Changing a minibinder step by step against a DjlA domain protein

The target is the co-chaperone DjlA N-terminal domain-containing protein from unclassified Flavobacteriales.

Target sequence: MEKQTNLSPLHCIFFIFQSFAYTTDGVLAEEEKKMIGNAMFRWTGSDEKQTRTIIQETLTWGQENIKTIKEQVETMISMIEFLKTQESFDLKKREYFLMDIRNIARSDGKFLDAEKKWHDMMSKQLGVEIKISGETDNAIQESLEKVEKRKIGFRR

Starting binder, the first template: SPPPPDGAALFDGLDPEIAAANSLDGRPVEFWREFARFNPRLLRAVERTERRLGRELTADELKRVVRAL

The predicted pose of the binder on its target:
Amino acid sequence: MEKQTNLSPLHCIFFIFQSFAYTTDGVLAEEEKKMIGNAMFRWTGSDEKQTRTIIQETLTWGQENIKTIKEQVETMISMIEFLKTQESFDLKKREYFLMDIRNIARSDGKFLDAEKKWHDMMSKQLGVEIKISGETDNAIQESLEKVEKRKIGFRR
Amino acid sequence: SPPPPDGAALFDGLDPEIAAANSLDGRPVEFWREFARFNPRLLRAVERTERRLGRELTADELKRVVRAL
Repeated sequence: MEKQTNLSPLHCIFFIFQSFAYTTDGVLAEEEKKMIGNAMFRWTGSDEKQTRTIIQETLTWGQENIKTIKEQVETMISMIEFLKTQESFDLKKREYFLMDIRNIARSDGKFLDAEKKWHDMMSKQLGVEIKISGETDNAIQESLEKVEKRKIGFRR
Repeated sequence: SPPPPDGAALFDGLDPEIAAANSLDGRPVEFWREFARFNPRLLRAVERTERRLGRELTADELKRVVRAL
């Protein structure tokens, strides 16, 4: 039986930000928390209570549902696909989202190769024009196939 | 209106169990070994250290390499 997951677009945005930081550094440093928190505060429309709630609920969901880094990566890719289905997540918002990703990646003053590859993958997946390697494109396709088997549920 | 909160402070109210589960020590060593396969800087650092030691890293050694990045 497929388990339903009640993640809103805002939960997905936070999960992707947090996963991106973990995927590149493995640890959520204070500087990354600052960048992610500031971004989420903007995405919630400057609603501190909602921002704190999104952070708590998303991390709780992850602890219950994500056991491996492979699952974290697959879930991140699935959430990007879900955001693509959201009419309100238009091209302008996708560009803002990718800008926030770049700001998070540069919290220590460096743009790492891994961070660039993940940023470029997300840009391609969101339909923002970029150039990616065939290897990256294959990884996206493999992850999408696995996500279909996991049947992660989302709420609109 | 008051100034916006510092972004890091938005993490201060987390339940301690959730905060711990999302820390370096809160994840099993298998998570970090798998993570190294997806992170070229970490992979190179792990390989360099293992070559120097002549053996695989212990869980504690792997966590120290992760922390040093």

All structures and binding changes described here are computational predictions, not laboratory observations.

Is binding better after E34R/A59S, or not? The binder's Glu34, in helix 3, rests against target Ile69 and Lys70 and hydrogen-bonds to their backbone, while Ala59, in helix 4, has no steady partner. It is not: predicted binding is worse, and the template stays. No reliable pose emerges, but arginine probably fits poorly beside the positive charge of target Lys70.

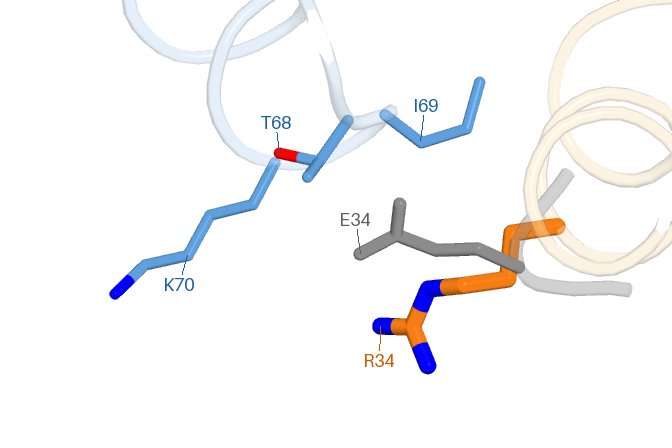
E34R beside target Thr68, Ile69 and Lys70, with the old side chain gray, the new one orange and target residues blue. The close-ups each come from a single predicted structure, whose polar contacts are dashed; the description keeps to bonds found in a majority of the models.

Does D12S/L14K strengthen or weaken the complex? In the binder loop after helix 1, Asp12 grazes target Arg52, and Leu14 lies on target Ile55, Gln56 and Leu59. It is predicted to weaken it, and the changes are dropped. The pose is uncertain, though a charged lysine on that largely nonpolar patch is a plausible cause.

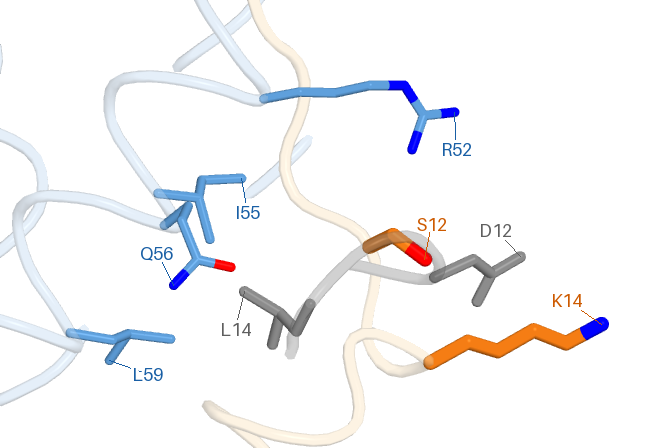
L14K and D12S, laid onto the template's pose, near target Arg52, Ile55, Gln56 and Leu59.

Would A8I/L14A hurt the binder's grip? Its Ala8, in helix 1, touches target Lys33 and Lys34, and its Leu14 covers the patch around target Ile55 and Leu59. Yes, binding is expected to weaken, so the template stands. With no dependable pose, lost nonpolar cover at position 14 cannot be separated from possible crowding at position 8.

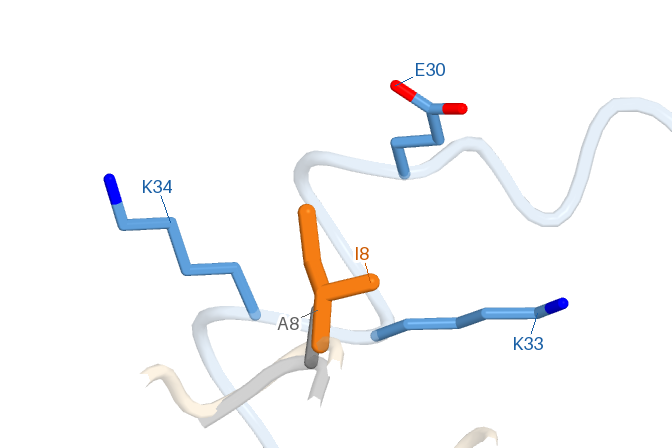
A8I near target Glu30, Lys33 and Lys34.

Is it correct to say that N39A/A59S/L62A outperforms the template? The binder's Asn39, in helix 3, hydrogen-bonds to the backbone of target Thr23 and Thr24, while Ala59 and Leu62, in helix 4, make no lasting contact. It is: predicted binding is far better, and this becomes the template.

The binder shifts on the target. Its Ala39 now sits against target Trp118, Ser59 hydrogen-bonds to target Glu81 and Gln125, and Ala62 brushes target Ile77, although Glu34 loses its bond to the target's Ile69 backbone. The smaller side chains at 39 and 62 may let helices 3 and 4 settle against this surface, bringing the serine within reach of polar partners. No single change can take the credit.

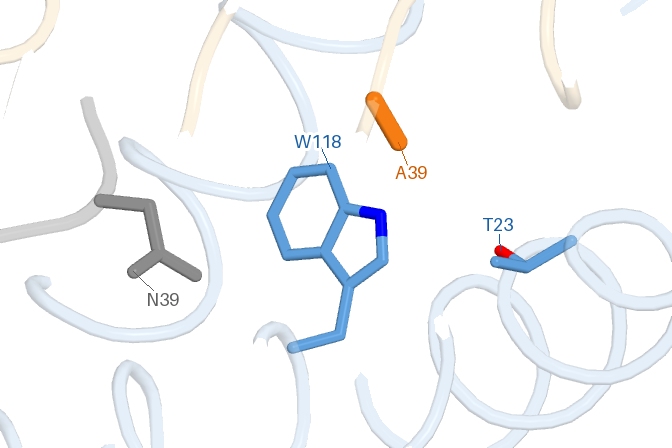
N39A near target Thr23 and Trp118, with the earlier binder laid onto the variant's pose.

What effect does F35D/L43S have on binding? In binder helix 3, Phe35 nestles among target Ser19, Tyr22, Thr23, Ile69, Gln72, Val73 and Met76, and Leu43 meets target Lys117, Trp118 and Met121. The computed effect is strongly unfavourable, and neither change is kept. No convincing pose is found. Small polar side chains probably leave both nonpolar sites unfilled, and burying aspartate's charge would add to the cost.

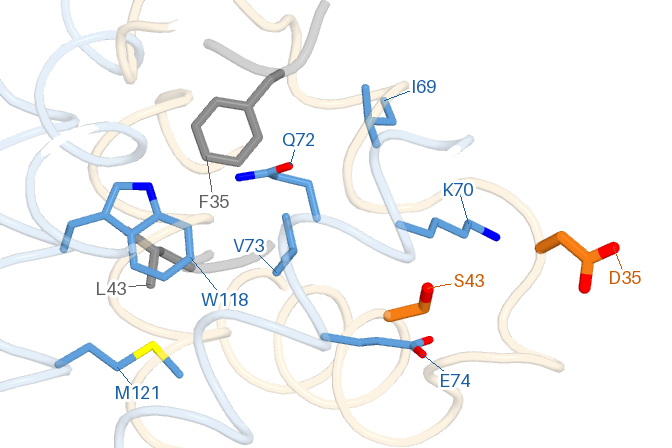
F35D and L43S, laid onto the template's pose, with target residues including Ile69, Val73, Trp118 and Met121.

Would A8G/D25E/K63I help or hurt? The binder's Ala8 touches target Lys34, and its loop residue Asp25 touches target Leu59. Its Lys63, in helix 4, lies along target Glu74 and Ile77 and hydrogen-bonds to Ser78. Neither, really: predicted binding is about the same, and the template stays. Gly8 keeps only faint contact and Glu25 has no steady partner, but Ile63 still meets target Glu74 and Ile77. The lysine's packing may matter more than its hydrogen bond.

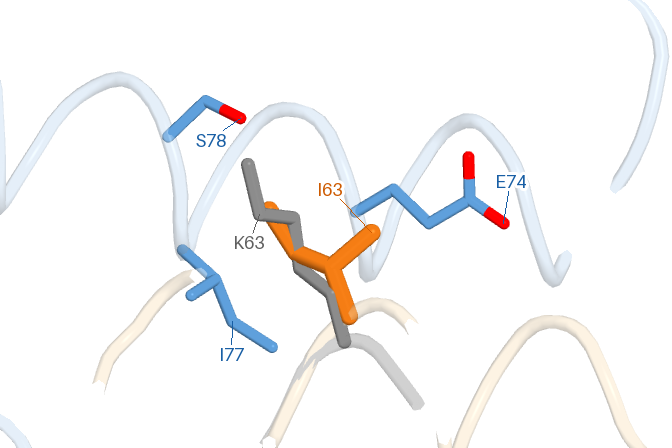
K63I beside target Glu74, Ile77 and Ser78.

Is binding better after F31N/V66F, or not? The binder's Phe31, in helix 3, rests on target Thr68, Ile69 and Gln72, and Val66, in helix 4, fits against target Lys70, Val73 and Glu74. It is predicted to be far worse, and the variant is set aside. Its placement is uncertain. Asparagine likely gives up the ring's packing, while phenylalanine may be too large for the valine's space.

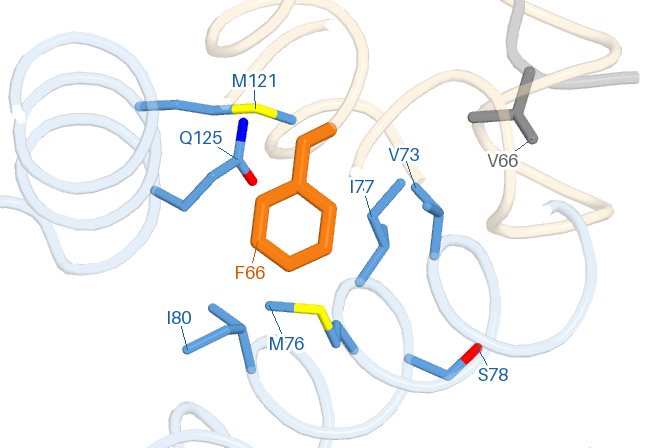
V66F, laid onto the template's pose, with target residues including Val73, Met76, Ile77 and Met121.

Does L10Y/R27F/R33Y strengthen or weaken the complex? The binder's Leu10, in helix 1, tucks among target Gly37, Glu48, Thr51 and Arg52. Its loop residue Arg27 hydrogen-bonds to target Gln72, and Arg33, in helix 3, touches target Gly26. It greatly weakens the modelled complex, so the template holds. Without a trustworthy pose the cause is open, but tyrosine may overfill the leucine's niche, and phenylalanine cannot replace the arginine's hydrogen bond.

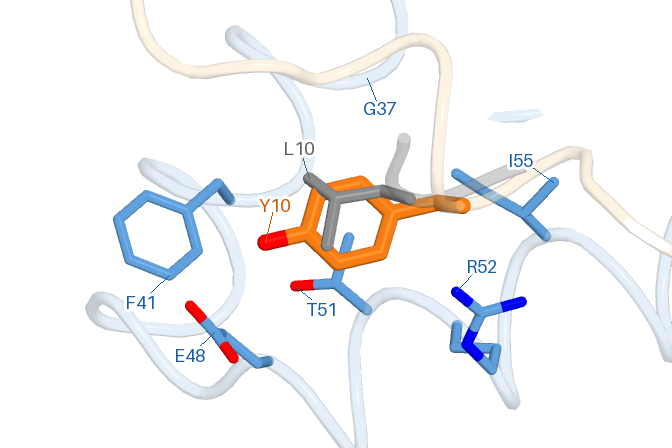
L10Y among target Gly37, Phe41, Glu48, Thr51, Arg52 and Ile55.

Would R27S/F31S/V66D hurt the binder's grip? Its Arg27 bonds to target Gln72, Phe31 covers the area around target Ile69, and Val66 meets target Lys70, Val73 and Glu74. Yes, predicted binding falls sharply, and the changes are discarded. No clear pose forms. Serine probably leaves target Ile69 less covered, and aspartate would put a negative charge beside the target's nonpolar Val73 and acidic Glu74.

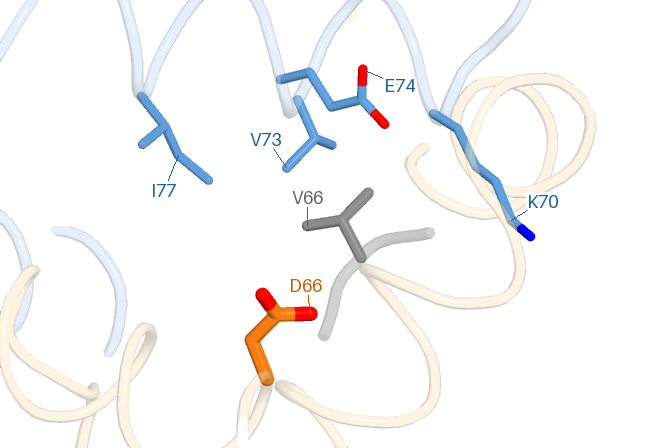
V66D, laid onto the template's pose, near target Lys70, Val73, Glu74 and Ile77.

Is it correct to say that D15Q/L43V/L69D outperforms the template? The binder's loop residue Asp15 contacts target Gln56, partly through a backbone hydrogen bond, Leu43 lies on target Lys117, Trp118 and Met121, and the terminal Leu69 skims target Lys70. No, it is predicted to underperform and is not kept.

The pose moves. Gln15 only grazes target Lys33, Val43 keeps just target Met121, and Asp69 remains marginal. The binder's Leu14 and Ile18 also leave target Leu59. Valine's shorter reach may contribute, though the shift makes the cause hard to assign.

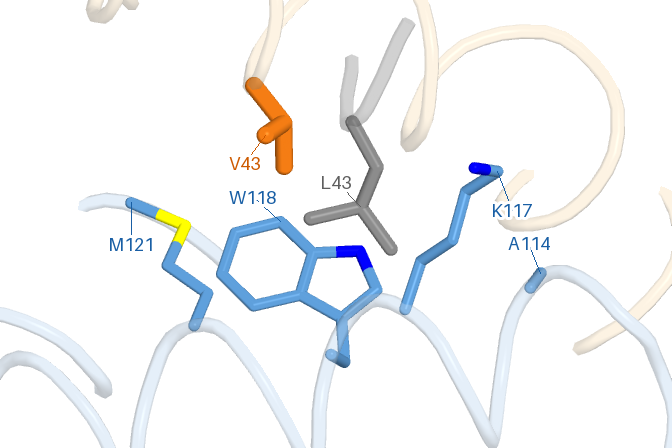
L43V near target Ala114, Lys117, Trp118 and Met121.

How does G7H/L24M affect binding? The binder's Gly7, in helix 1, makes a backbone hydrogen bond with target Asn38, and its loop residue Leu24 touches target Leu28, Lys33 and Leu59. The predicted effect is neutral, and the template is retained. His7 hydrogen-bonds to target Asn38 and also meets Gly37 and Phe41, while Met24 lies on target Val27 instead of the leucine's partners. A gain at one site may offset a loss at the other.

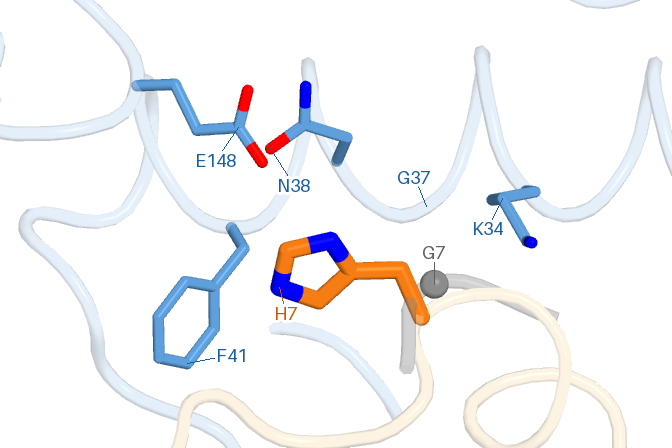
G7H with target residues including Gly37, Asn38 and Phe41.

Would K63W/R67E help or hurt? In binder helix 4, Lys63 contacts target Glu74, Ile77 and Ser78, and Arg67 forms a salt bridge with target Glu74 and a backbone hydrogen bond with Lys70. It would hurt badly, according to the prediction, and the template stays. The variant has no reliable pose. Charge reversal probably turns attraction to target Glu74 into repulsion. Isoleucine appears tolerated at binder position 63, but tryptophan could be too bulky.

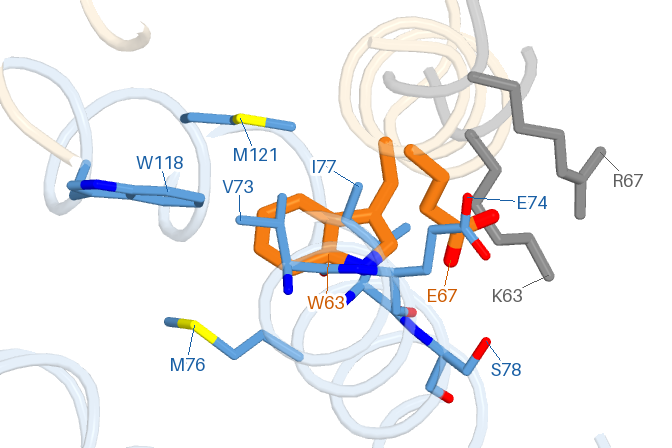
K63W and R67E, laid onto the template's pose, with target residues including Val73, Glu74, Ile77 and Ser78.

Is binding better after E47N/V66W, or not? The binder's Glu47, in helix 3, forms a salt bridge with target Lys117, and Val66 sits against target Lys70, Val73 and Glu74. Computed binding is worse, so both changes are dropped. Asn47 hardly reaches target Lys117. Trp66 keeps target Glu74 and extends to Ile77, Trp118 and Met121, leaving Lys70 and Val73. Its new contacts apparently fail to repay the loss of the valine's fit, the salt bridge or both.

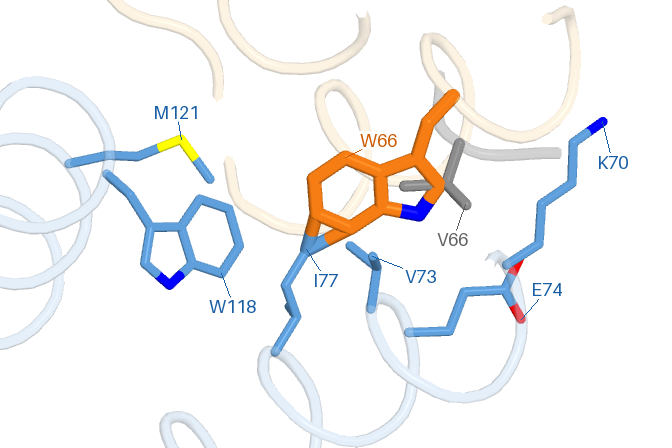
V66W among target Lys70, Val73, Glu74, Ile77, Trp118 and Met121.

Does A8D/E56D strengthen or weaken the complex? The binder's Ala8 touches target Lys34, and Glu56, in the loop before helix 4, leans on target Lys124. It is predicted to strengthen it, and the variant becomes the template.

Asp56 forms a salt bridge with target Lys124, and Asp8 lies against target Lys33 and Lys34, though close to the like-charged Glu30. The bridge from binder Glu47 to target Lys117 is lost. Short acidic side chains seem well placed for Lys33, Lys34 and Lys124 of the target, but either change could account for the gain.

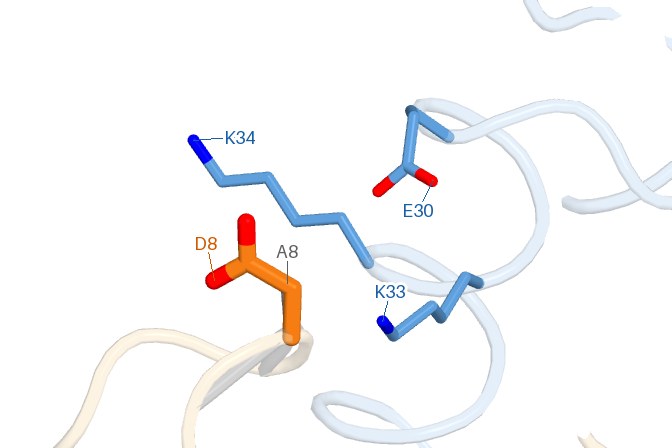
A8D near target Glu30, Lys33 and Lys34.

Would E34P/D56L hurt the binder's grip? Its Glu34 rests on target Ile69, and Asp56 pairs with target Lys124. Yes, binding is expected to be far weaker, and the template is unchanged. Leu56 still touches target Lys124 but cannot form a salt bridge, and Pro34 scarcely meets target Ile69. Proline may also distort helix 3, which would fit binder Phe38 losing contact with target Ile69 and Val73.

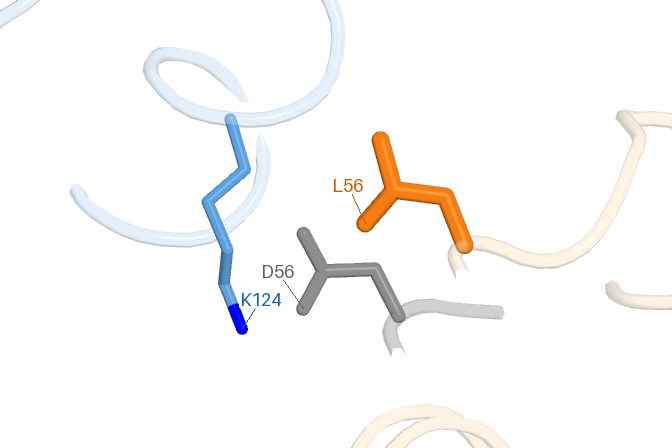
D56L beside target Lys124.

Is it correct to say that V29T/L42F outperforms the template? The binder's loop residue Val29 brushes target Gly26, and Leu42, in helix 3, touches target Val73. It is: predicted binding improves, and this is the new template.

Thr29 has no steady contact, whereas Phe42 spans target Val73, Trp118 and Met121. The larger ring plausibly fills nonpolar space between target helices, although it is not tested alone. Elsewhere, binder Asn22 gains a backbone hydrogen bond with target Tyr22, while Arg27 loses its bond to target Gln72.

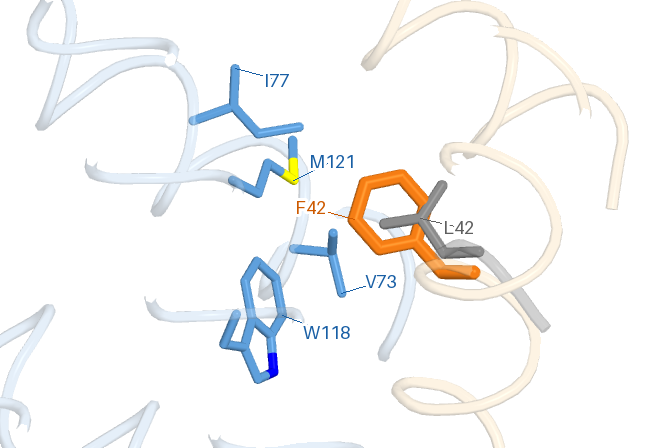
L42F among target Val73, Ile77, Trp118 and Met121.

What is the effect of I18Y/N22S/R44W? In binder helix 2, Ile18 lies on target Leu59 and Gln63, and Asn22 hydrogen-bonds with target Gln18 and Tyr22 and touches Leu59. The binder's Arg44, in helix 3, has no regular partner. The modelled effect is unfavourable, and the template stays. Tyr18 instead meets target Gln56 and hydrogen-bonds to Thr60, while Ser22 and Trp44 make no lasting contact. Serine is probably too short to replace asparagine, and the tyrosine's bond seems not to compensate.

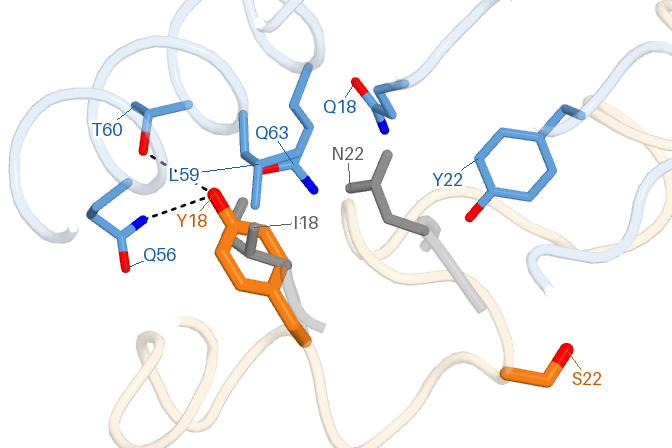
I18Y and N22S near target Gln18, Tyr22, Gln56, Leu59, Thr60 and Gln63.

Would F31N/L43A help or hurt? The binder's Phe31 covers target Thr68, Ile69 and Gln72, and Leu43 now meets target Ala114, Lys117 and Trp118. It is predicted to hurt, and the changes are not kept. Asn31 only grazes target Ile69, and Ala43 retains just target Lys117. Reduced nonpolar packing at both sites on helix 3 is the likely reason.

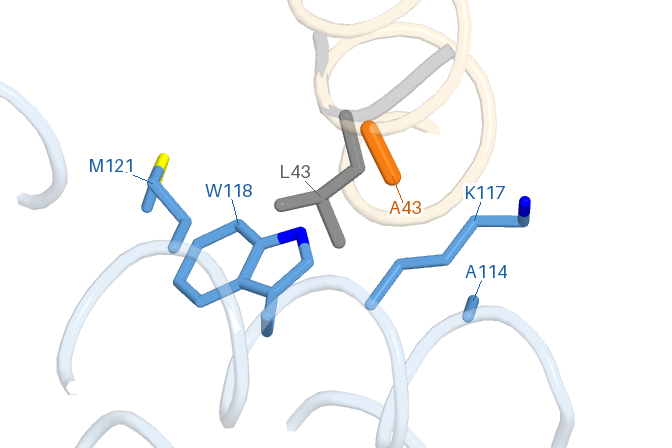
L43A near target Ala114, Lys117, Trp118 and Met121.

The best design overall carries A8D/V29T/N39A/L42F/E56D/A59S/L62A and is predicted to bind far better than the starting binder, with a confidently modelled interface.

Final sequence: SPPPPDGDALFDGLDPEIAAANSLDGRPTEFWREFARFAPRFLRAVERTERRLGRDLTSDEAKRVVRAL

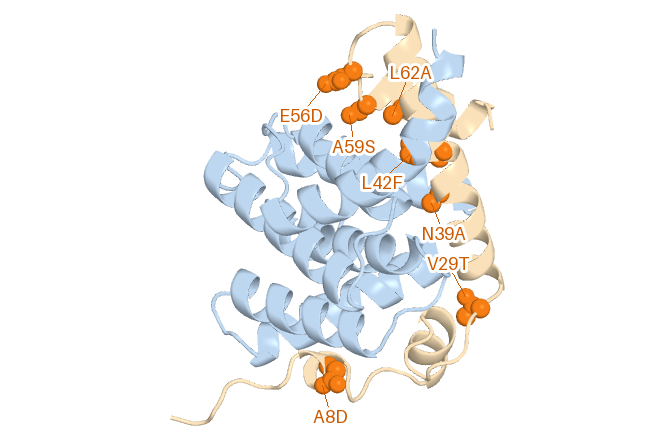
The whole final complex, with the target pale blue, the binder pale orange and side chains that differ from the start as orange spheres.

What does this target want from a binder? The predictions favour a nonpolar face on helix 3. The binder's Phe31, Phe35 and Phe38 cover the region around target Ile69 and Val73, while Ala39, Phe42 and Leu43 gather around target Trp118. The largest gain comes with alanines at binder positions 39 and 62 together with Ser59, which bonds to target Glu81 and Gln125. Nearer the binder's N terminus, Leu10, Phe11, Leu14 and Ile18 provide nonpolar packing along the target helix bearing Ile55 and Leu59, and Asn22 adds hydrogen bonds.

Around that core, the predictions favour complementary charges: acidic binder residues at 8, 47, 50 and 56 facing target lysines, and Arg67 facing target Glu74. They disfavour variants that shrink or add polarity to binder positions 14, 31, 35 and 43, replace the compact Val66 with an aromatic or acidic residue, reverse the charge at 34 or 67, or put proline at 34. Because every step combines changes, these preferences for individual positions remain inferences.